Researcher: The target is an SRPBCC family protein from Nocardioides, possibly one domain of it: MSEGGARWRARGFRTQGRPVVTGHVIHLNTTIDASPETIWGVLTDLPHTAEILSSVKSAELITDGEYDVGTTWREERNFFGHHGEEELHVIESEPPSRTLHETRLRHDRIRTAYLIERTADGTASRLLITATMDVSGRTKSELMRWNVLGRHSFESTRRMLIRDLEDIRIEAEKREGRPQEADKGKHRAS

The starting minibinder is: MDYLKMYKEEYESLNEALEKAFEIFEKNPSEETAELLLEIYKETSKSKKNLVEDLKEEVKRQLKK

Computed backbone of the complex, before any changes:
């Protein structure tokens, strides 16, 4: 369930500054002790998404070939009482630094952007998530429901993404630590 | 345990939504507001059940760490 009632920012500089638009946008980030290439590998490892993300019960790759624009997969997610199945596809792919996913949830269009960049000192990476929701296709009944449930649904989605971010960090650091444990400091003394 | 607090907050948020639907109905009793109340009741009841099931799975994950 997604919070709505407020519009996605339309073209135009003025809609960017309106407080209601922030209710449709989630910005998260974390620092990950792994290279951008390792983080990219985790993000694009679609066949193993259910093992990587605790919020994902199952995932099925629909398209053939390597991860690129047009790659499509289906996920079944369970999180904080919300159970759902979504089909996602890749809109942008610039390895190892940037990718954009899109899905629909009922009449809502949801886009999730991932940006990976090295920290200024080069010792780690930062993963940024921006999730946006276009609710312009909602029916009157859905708008009324959103007025009552929207804050709950938005907070649940944000918590899910926080969980996803942590799961990605753990997996990426795990993959990075085995080849280069010195970066984690666990085996540097030996 | 931080995850228990999050599940409890989620549960309370569903109760708040149902209370809001009741308030809307009480302020303007009508077929439309009654149907909204019924739909919110159904949705929050389903979500509460799912939430407890999801908490059970979360406990399993935490014990495996």

Modeller: All structures and binding effects here are predictions, drawn from assessing modelled interfaces rather than from measurement.

Researcher: What does N50L/E58Q do to the binder?

Modeller: Predicted binding is reduced. On binder helix 2, N50 hydrogen-bonds to the backbone of target G81, and E58 forms a salt bridge with target R163. Leucine still touches target H83 but has no polar side chain for that bond, and neutral glutamine loses R163. Either loss could matter. The starting design remains the baseline.

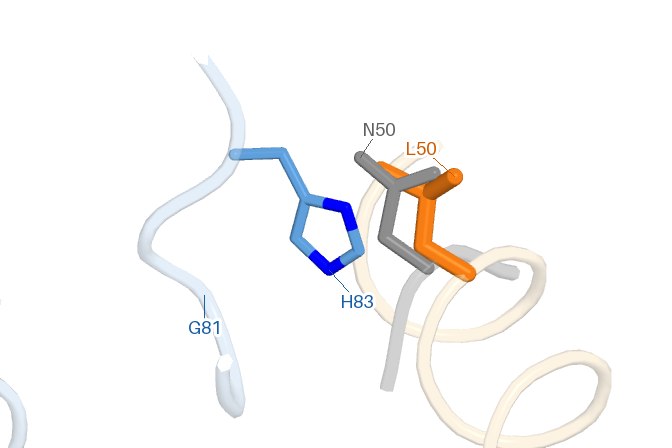
N50L beside target G81 and H83, with the old side chain gray, the new one orange and target residues blue. These views use one predicted model apiece and draw its polar contacts as dashes; the text follows the consensus of the predictions, so the two can differ.

Researcher: How does E9D/E39V fare?

Modeller: It also reduces predicted binding. E9, on binder helix 1, pairs with target R159, and E39, on helix 2, with target R145. Aspartate keeps the charge but seems too short to hold R159, while valine rests against R145 without balancing its charge.

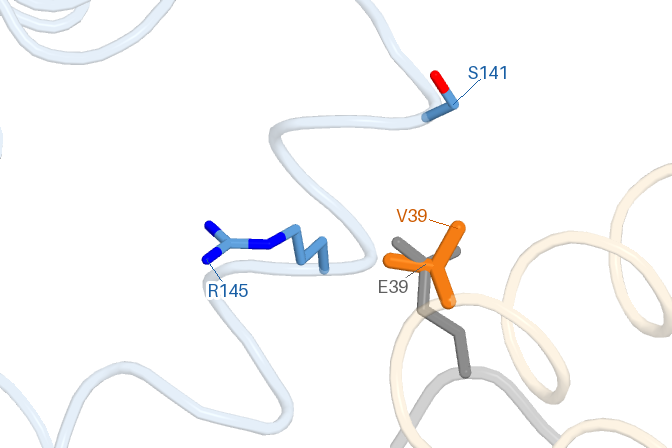
E39V with target S141 and R145.

Researcher: And K20I/E58D?

Modeller: Predicted binding is reduced. Isoleucine lies against target V148 as lysine does, but the shorter aspartate at 58 loses target R163, suggesting that reach matters as well as charge. The binder also shifts, and its E16 pairs with target R151, so the cause is hard to isolate.

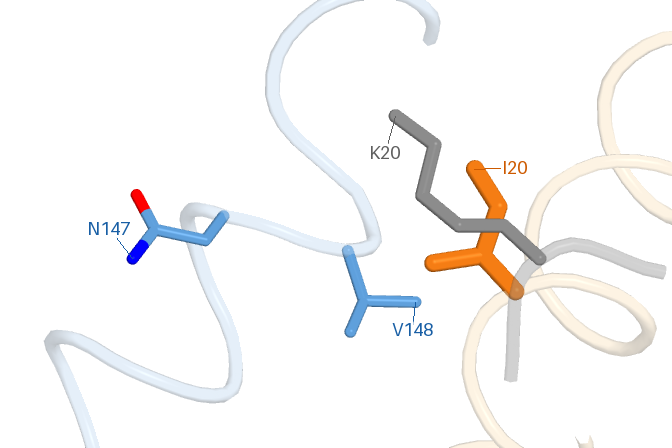
K20I near target N147 and V148.

Researcher: What about A17E alone?

Modeller: That mutant has reduced predicted binding. A17, on binder helix 1, sits against target V148 and L149. Glutamate gives up L149 and hydrogen-bonds to the backbone of target H152, while binder S13 loses its hold on that histidine. A larger, charged side chain probably fits this hydrophobic patch poorly.

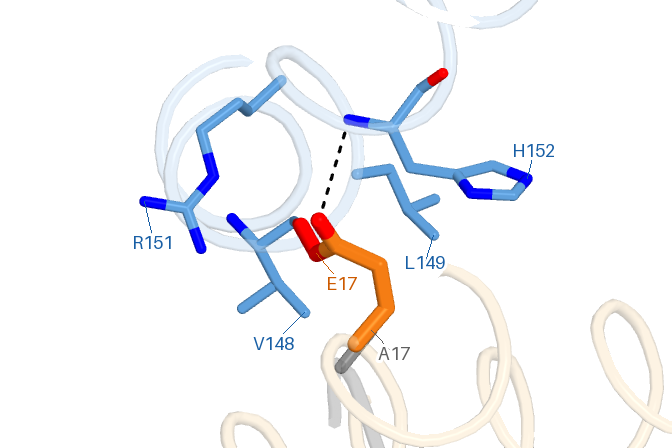
A17E among target V148, L149, R151 and H152.

Researcher: What happens with S47G?

Modeller: Predicted binding is improved, and this becomes the baseline. Serine and glycine alike only graze target G81 from binder helix 2. Elsewhere, binder S13 gains a hydrogen bond to target E155, while binder E32 loses its salt bridge with target K140. Removing the side chain may let the helix settle differently, but the contacts offer no clear explanation.

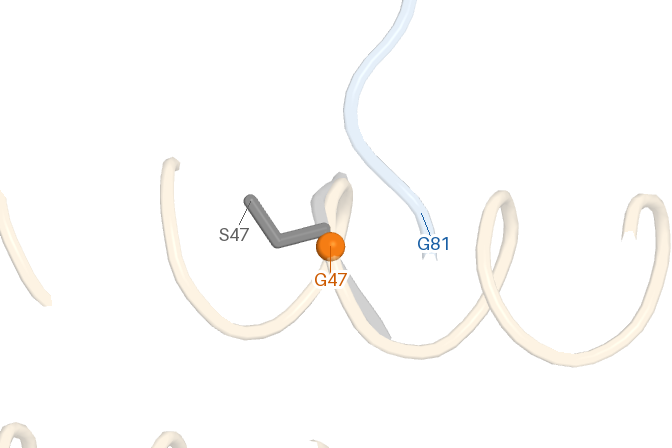
S47G next to target G81.

Researcher: What does Y3F do on that baseline?

Modeller: It greatly reduces predicted binding. Tyrosine, near the start of binder helix 1, lies against target R163, whereas phenylalanine, lacking the hydroxyl, moves to target F80. Binder E10 loses contact with F80, and binder E58 its salt bridge with R163. The cost may come from that rearrangement more than from the ring itself.

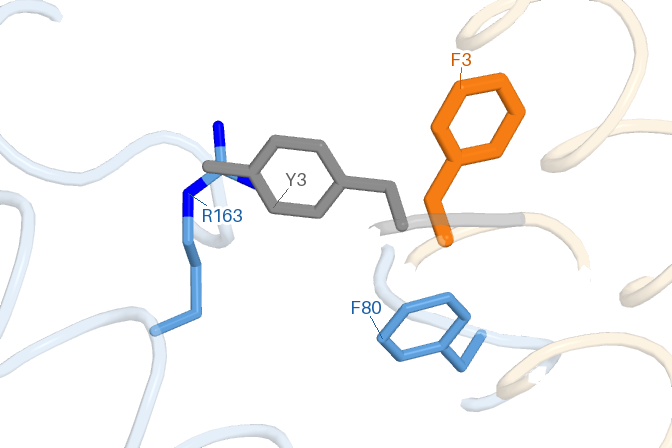
Y3F with target F80 and R163.

Researcher: How about E9L/L36V?

Modeller: Predicted binding is essentially unchanged, so the baseline stays. Leucine at 9 gives up the salt bridge with target R159, and the smaller valine on helix 2 touches target M144 in place of V148. The binder shifts: its M6 and Y7 leave target F80, while Y7 finds R159. New contacts may offset the losses.

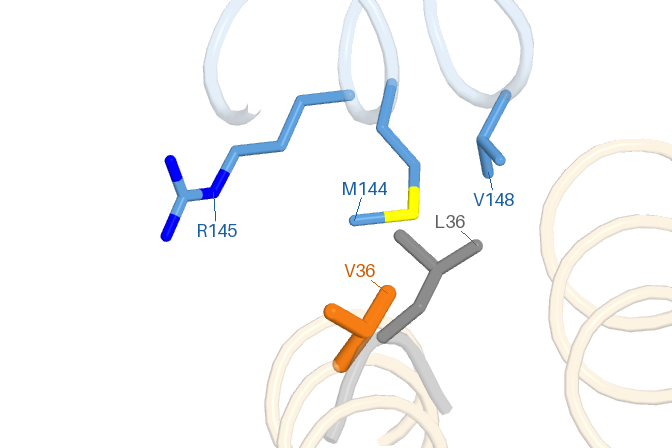
L36V near target M144, R145 and V148.

Researcher: And L14Q/E43S?

Modeller: The pair reduces predicted binding. Glutamine at 14 keeps leucine's contact with target H152 and adds a hydrogen bond. Binder E43, however, pairs with target R145 and leans on L149, and little serine holds neither. That loss is a plausible cause, though the two mutations are not separated.

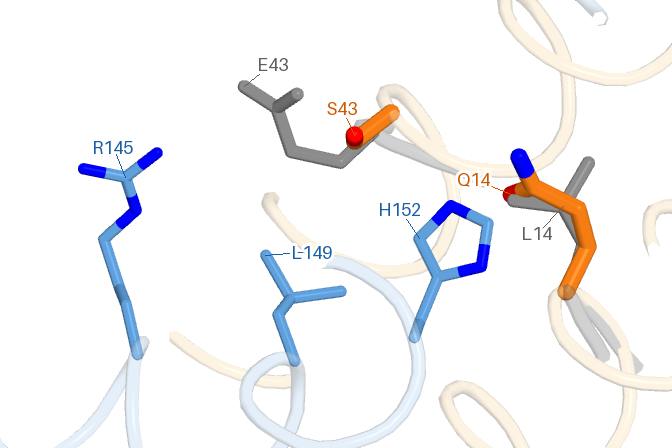
L14Q/E43S with target R145, L149 and H152.

Researcher: What comes of R61L?

Modeller: Predicted binding is about the same. R61, late in binder helix 2, puts a positive charge near target R163. Leucine removes that likely repulsion but makes no lasting contact, and binder D54 loses a hydrogen bond to the backbone of target F80. It is not kept.

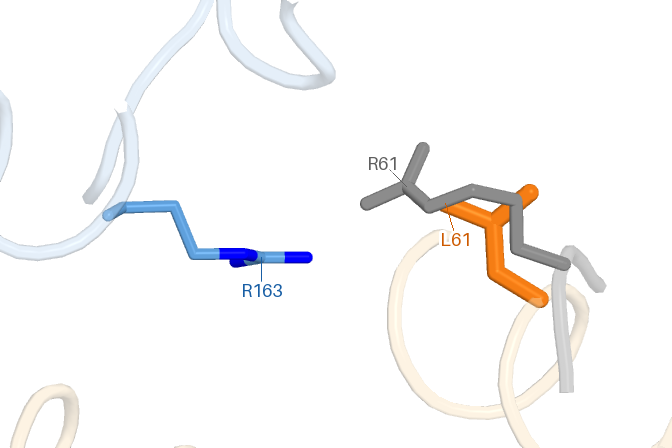
R61L near target R163.

Researcher: And E53Q?

Modeller: It leaves predicted binding effectively unchanged. Either side chain merely brushes target H83 from binder helix 2, so the charge here seems to matter little. The baseline keeps E53.

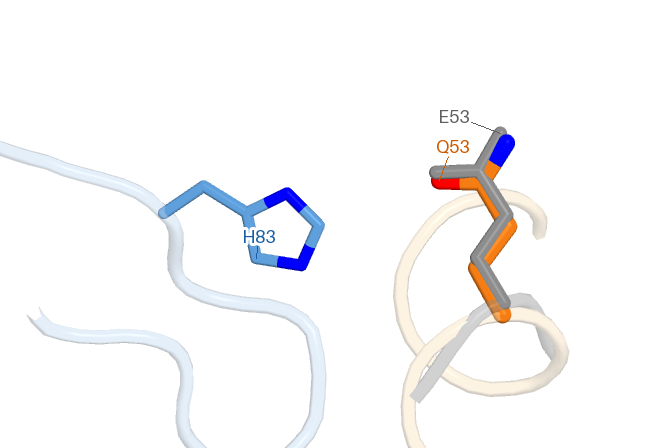
E53Q beside target H83.

Researcher: What about Y3L/R61K?

Modeller: Predicted binding is reduced. Leucine at 3 leaves target R163 for F80, as phenylalanine does in the Y3F mutant, and lysine at 61 has no stable partner. Binder E58 again loses R163, and binder N50 and D54 lose backbone hydrogen bonds to target G81 and F80, respectively. The resemblance points tentatively to position 3.

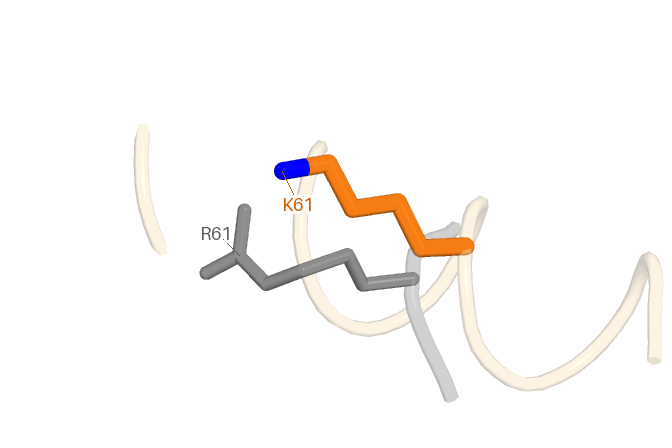
R61K, with the old binder overlaid on the new pose and no target residue close enough to draw.

Researcher: How does E32F turn out?

Modeller: Predicted binding is sharply reduced. Early in binder helix 2, E32 touches target M144. Phenylalanine keeps that contact and adds target S141, but binder E39 loses its salt bridge with target R145, and binder E10 loses target F80. The bulky ring may disturb how both helices sit.

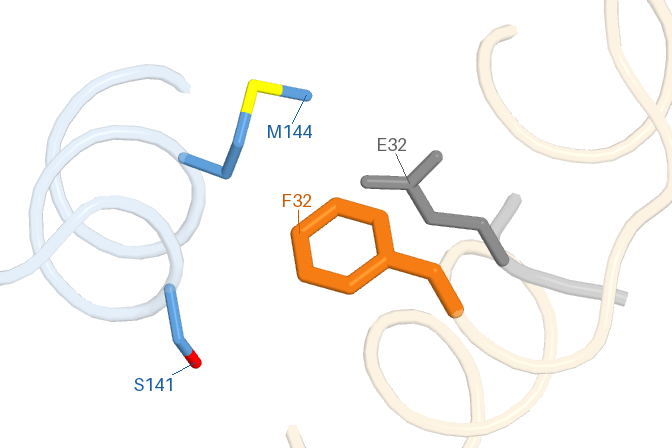
E32F against target S141 and M144.

Researcher: What does E43Y give?

Modeller: Improved predicted binding, and a new baseline carrying S47G/E43Y. Tyrosine gives up the salt bridge with target R145 but keeps contact with L149 and reaches H152. Together with the serine mutant, this suggests that covering the surface around L149 matters more here than carrying a charge.

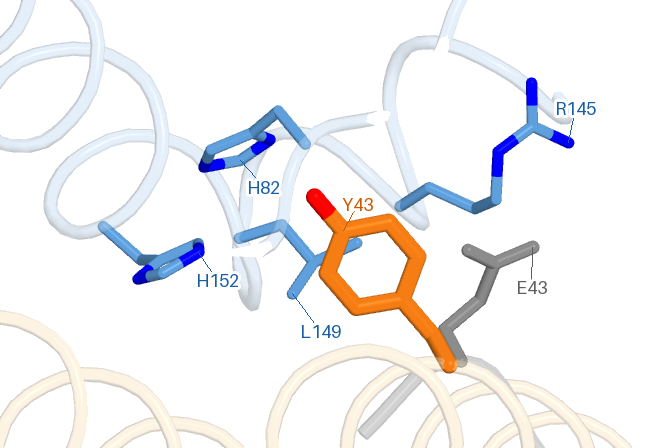
E43Y among target H82, R145, L149 and H152.

Researcher: And E10D/L51I?

Modeller: With these, predicted binding is reduced. Binder E10 hydrogen-bonds to target H82, H152 and S156, pairs with R159 and touches F80. The shorter aspartate keeps S156, R159 and F80 but loses both histidines, and binder Y43 also leaves H152. Isoleucine at 51 retains target F80 and adds G81. The lost histidine contacts may contribute, but neither mutation is isolated.

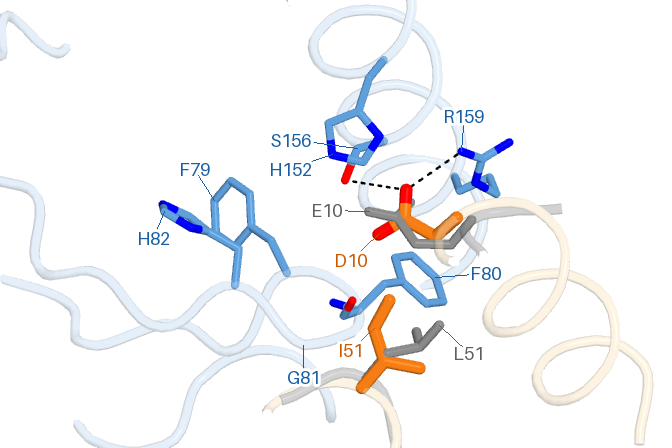
E10D/L51I with target F79, F80, G81, H82, H152, S156 and R159.

Researcher: What about Y3F/E10T?

Modeller: Predicted binding is improved, and both mutations are kept. Phenylalanine now lies along target I162, R163 and E166 rather than moving to F80. Threonine touches F80 and hydrogen-bonds to target R159, giving up the rest of glutamate's network, so those histidine bonds are evidently dispensable in this setting. Binder E32 regains target K140, while binder Y43 leaves H152. Y3F alone fares poorly on the earlier baseline, so its effect may depend on its neighbours, and E10T is never seen alone.

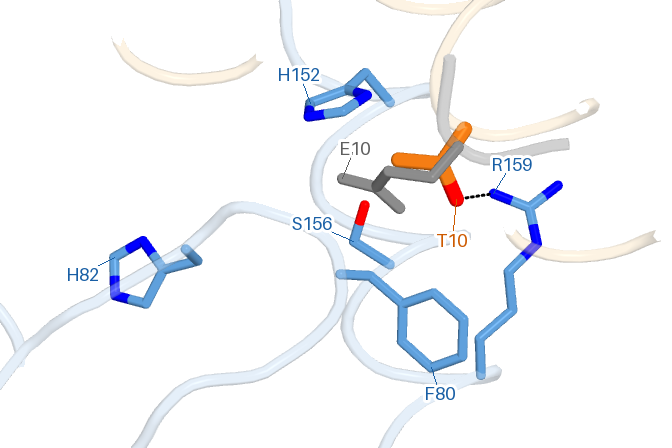
E10T with target F80, H82, H152, S156 and R159.

Researcher: Which design is best overall?

Modeller: The one carrying Y3F/E10T/E43Y/S47G. Its predicted binding is greatly improved over the start, and its interface is modelled with confidence: MDFLKMYKETYESLNEALEKAFEIFEKNPSEETAELLLEIYKYTSKGKKNLVEDLKEEVKRQLKK

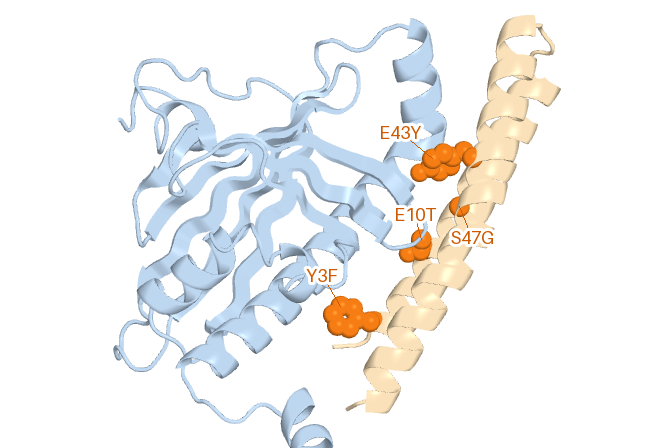
The final complex, with the target pale blue, the binder pale orange and side chains that differ from the start as orange spheres.

Researcher: What does this target want from a binder?

Modeller: The predictions favor two helices with nonpolar contacts flanked by acidic side chains. Binder M6, Y7, T10 and L51 gather around target F80, while A17, L36, I40 and Y43 cover target M144, V148 and L149. Binder S13 and L14 meet target H152. Small alanine suits 17, tyrosine suits 43 and glycine suits 47. Phenylalanine at 3 is favored alongside threonine at 10, with the ring against target I162 and R163.

Binder glutamates at 9, 16, 32, 39 and 58 meet target R159, R151, K140, R145 and R163, respectively, although the pairing at 9 can be traded away. Polar N50 and D54 hydrogen-bond to the backbone of the target's F80–G81 loop. Binder positions 53 and 61 look more tolerant.

The predictions argue against glutamate at 17, a bulky ring at 32, and changes at 3 that pull it off target R163. Less certainly, because they come in pairs of mutations, they disfavor shortening glutamates to aspartate, shrinking 43 to serine, and removing the polar groups at 39 and 50 or the charge at 58.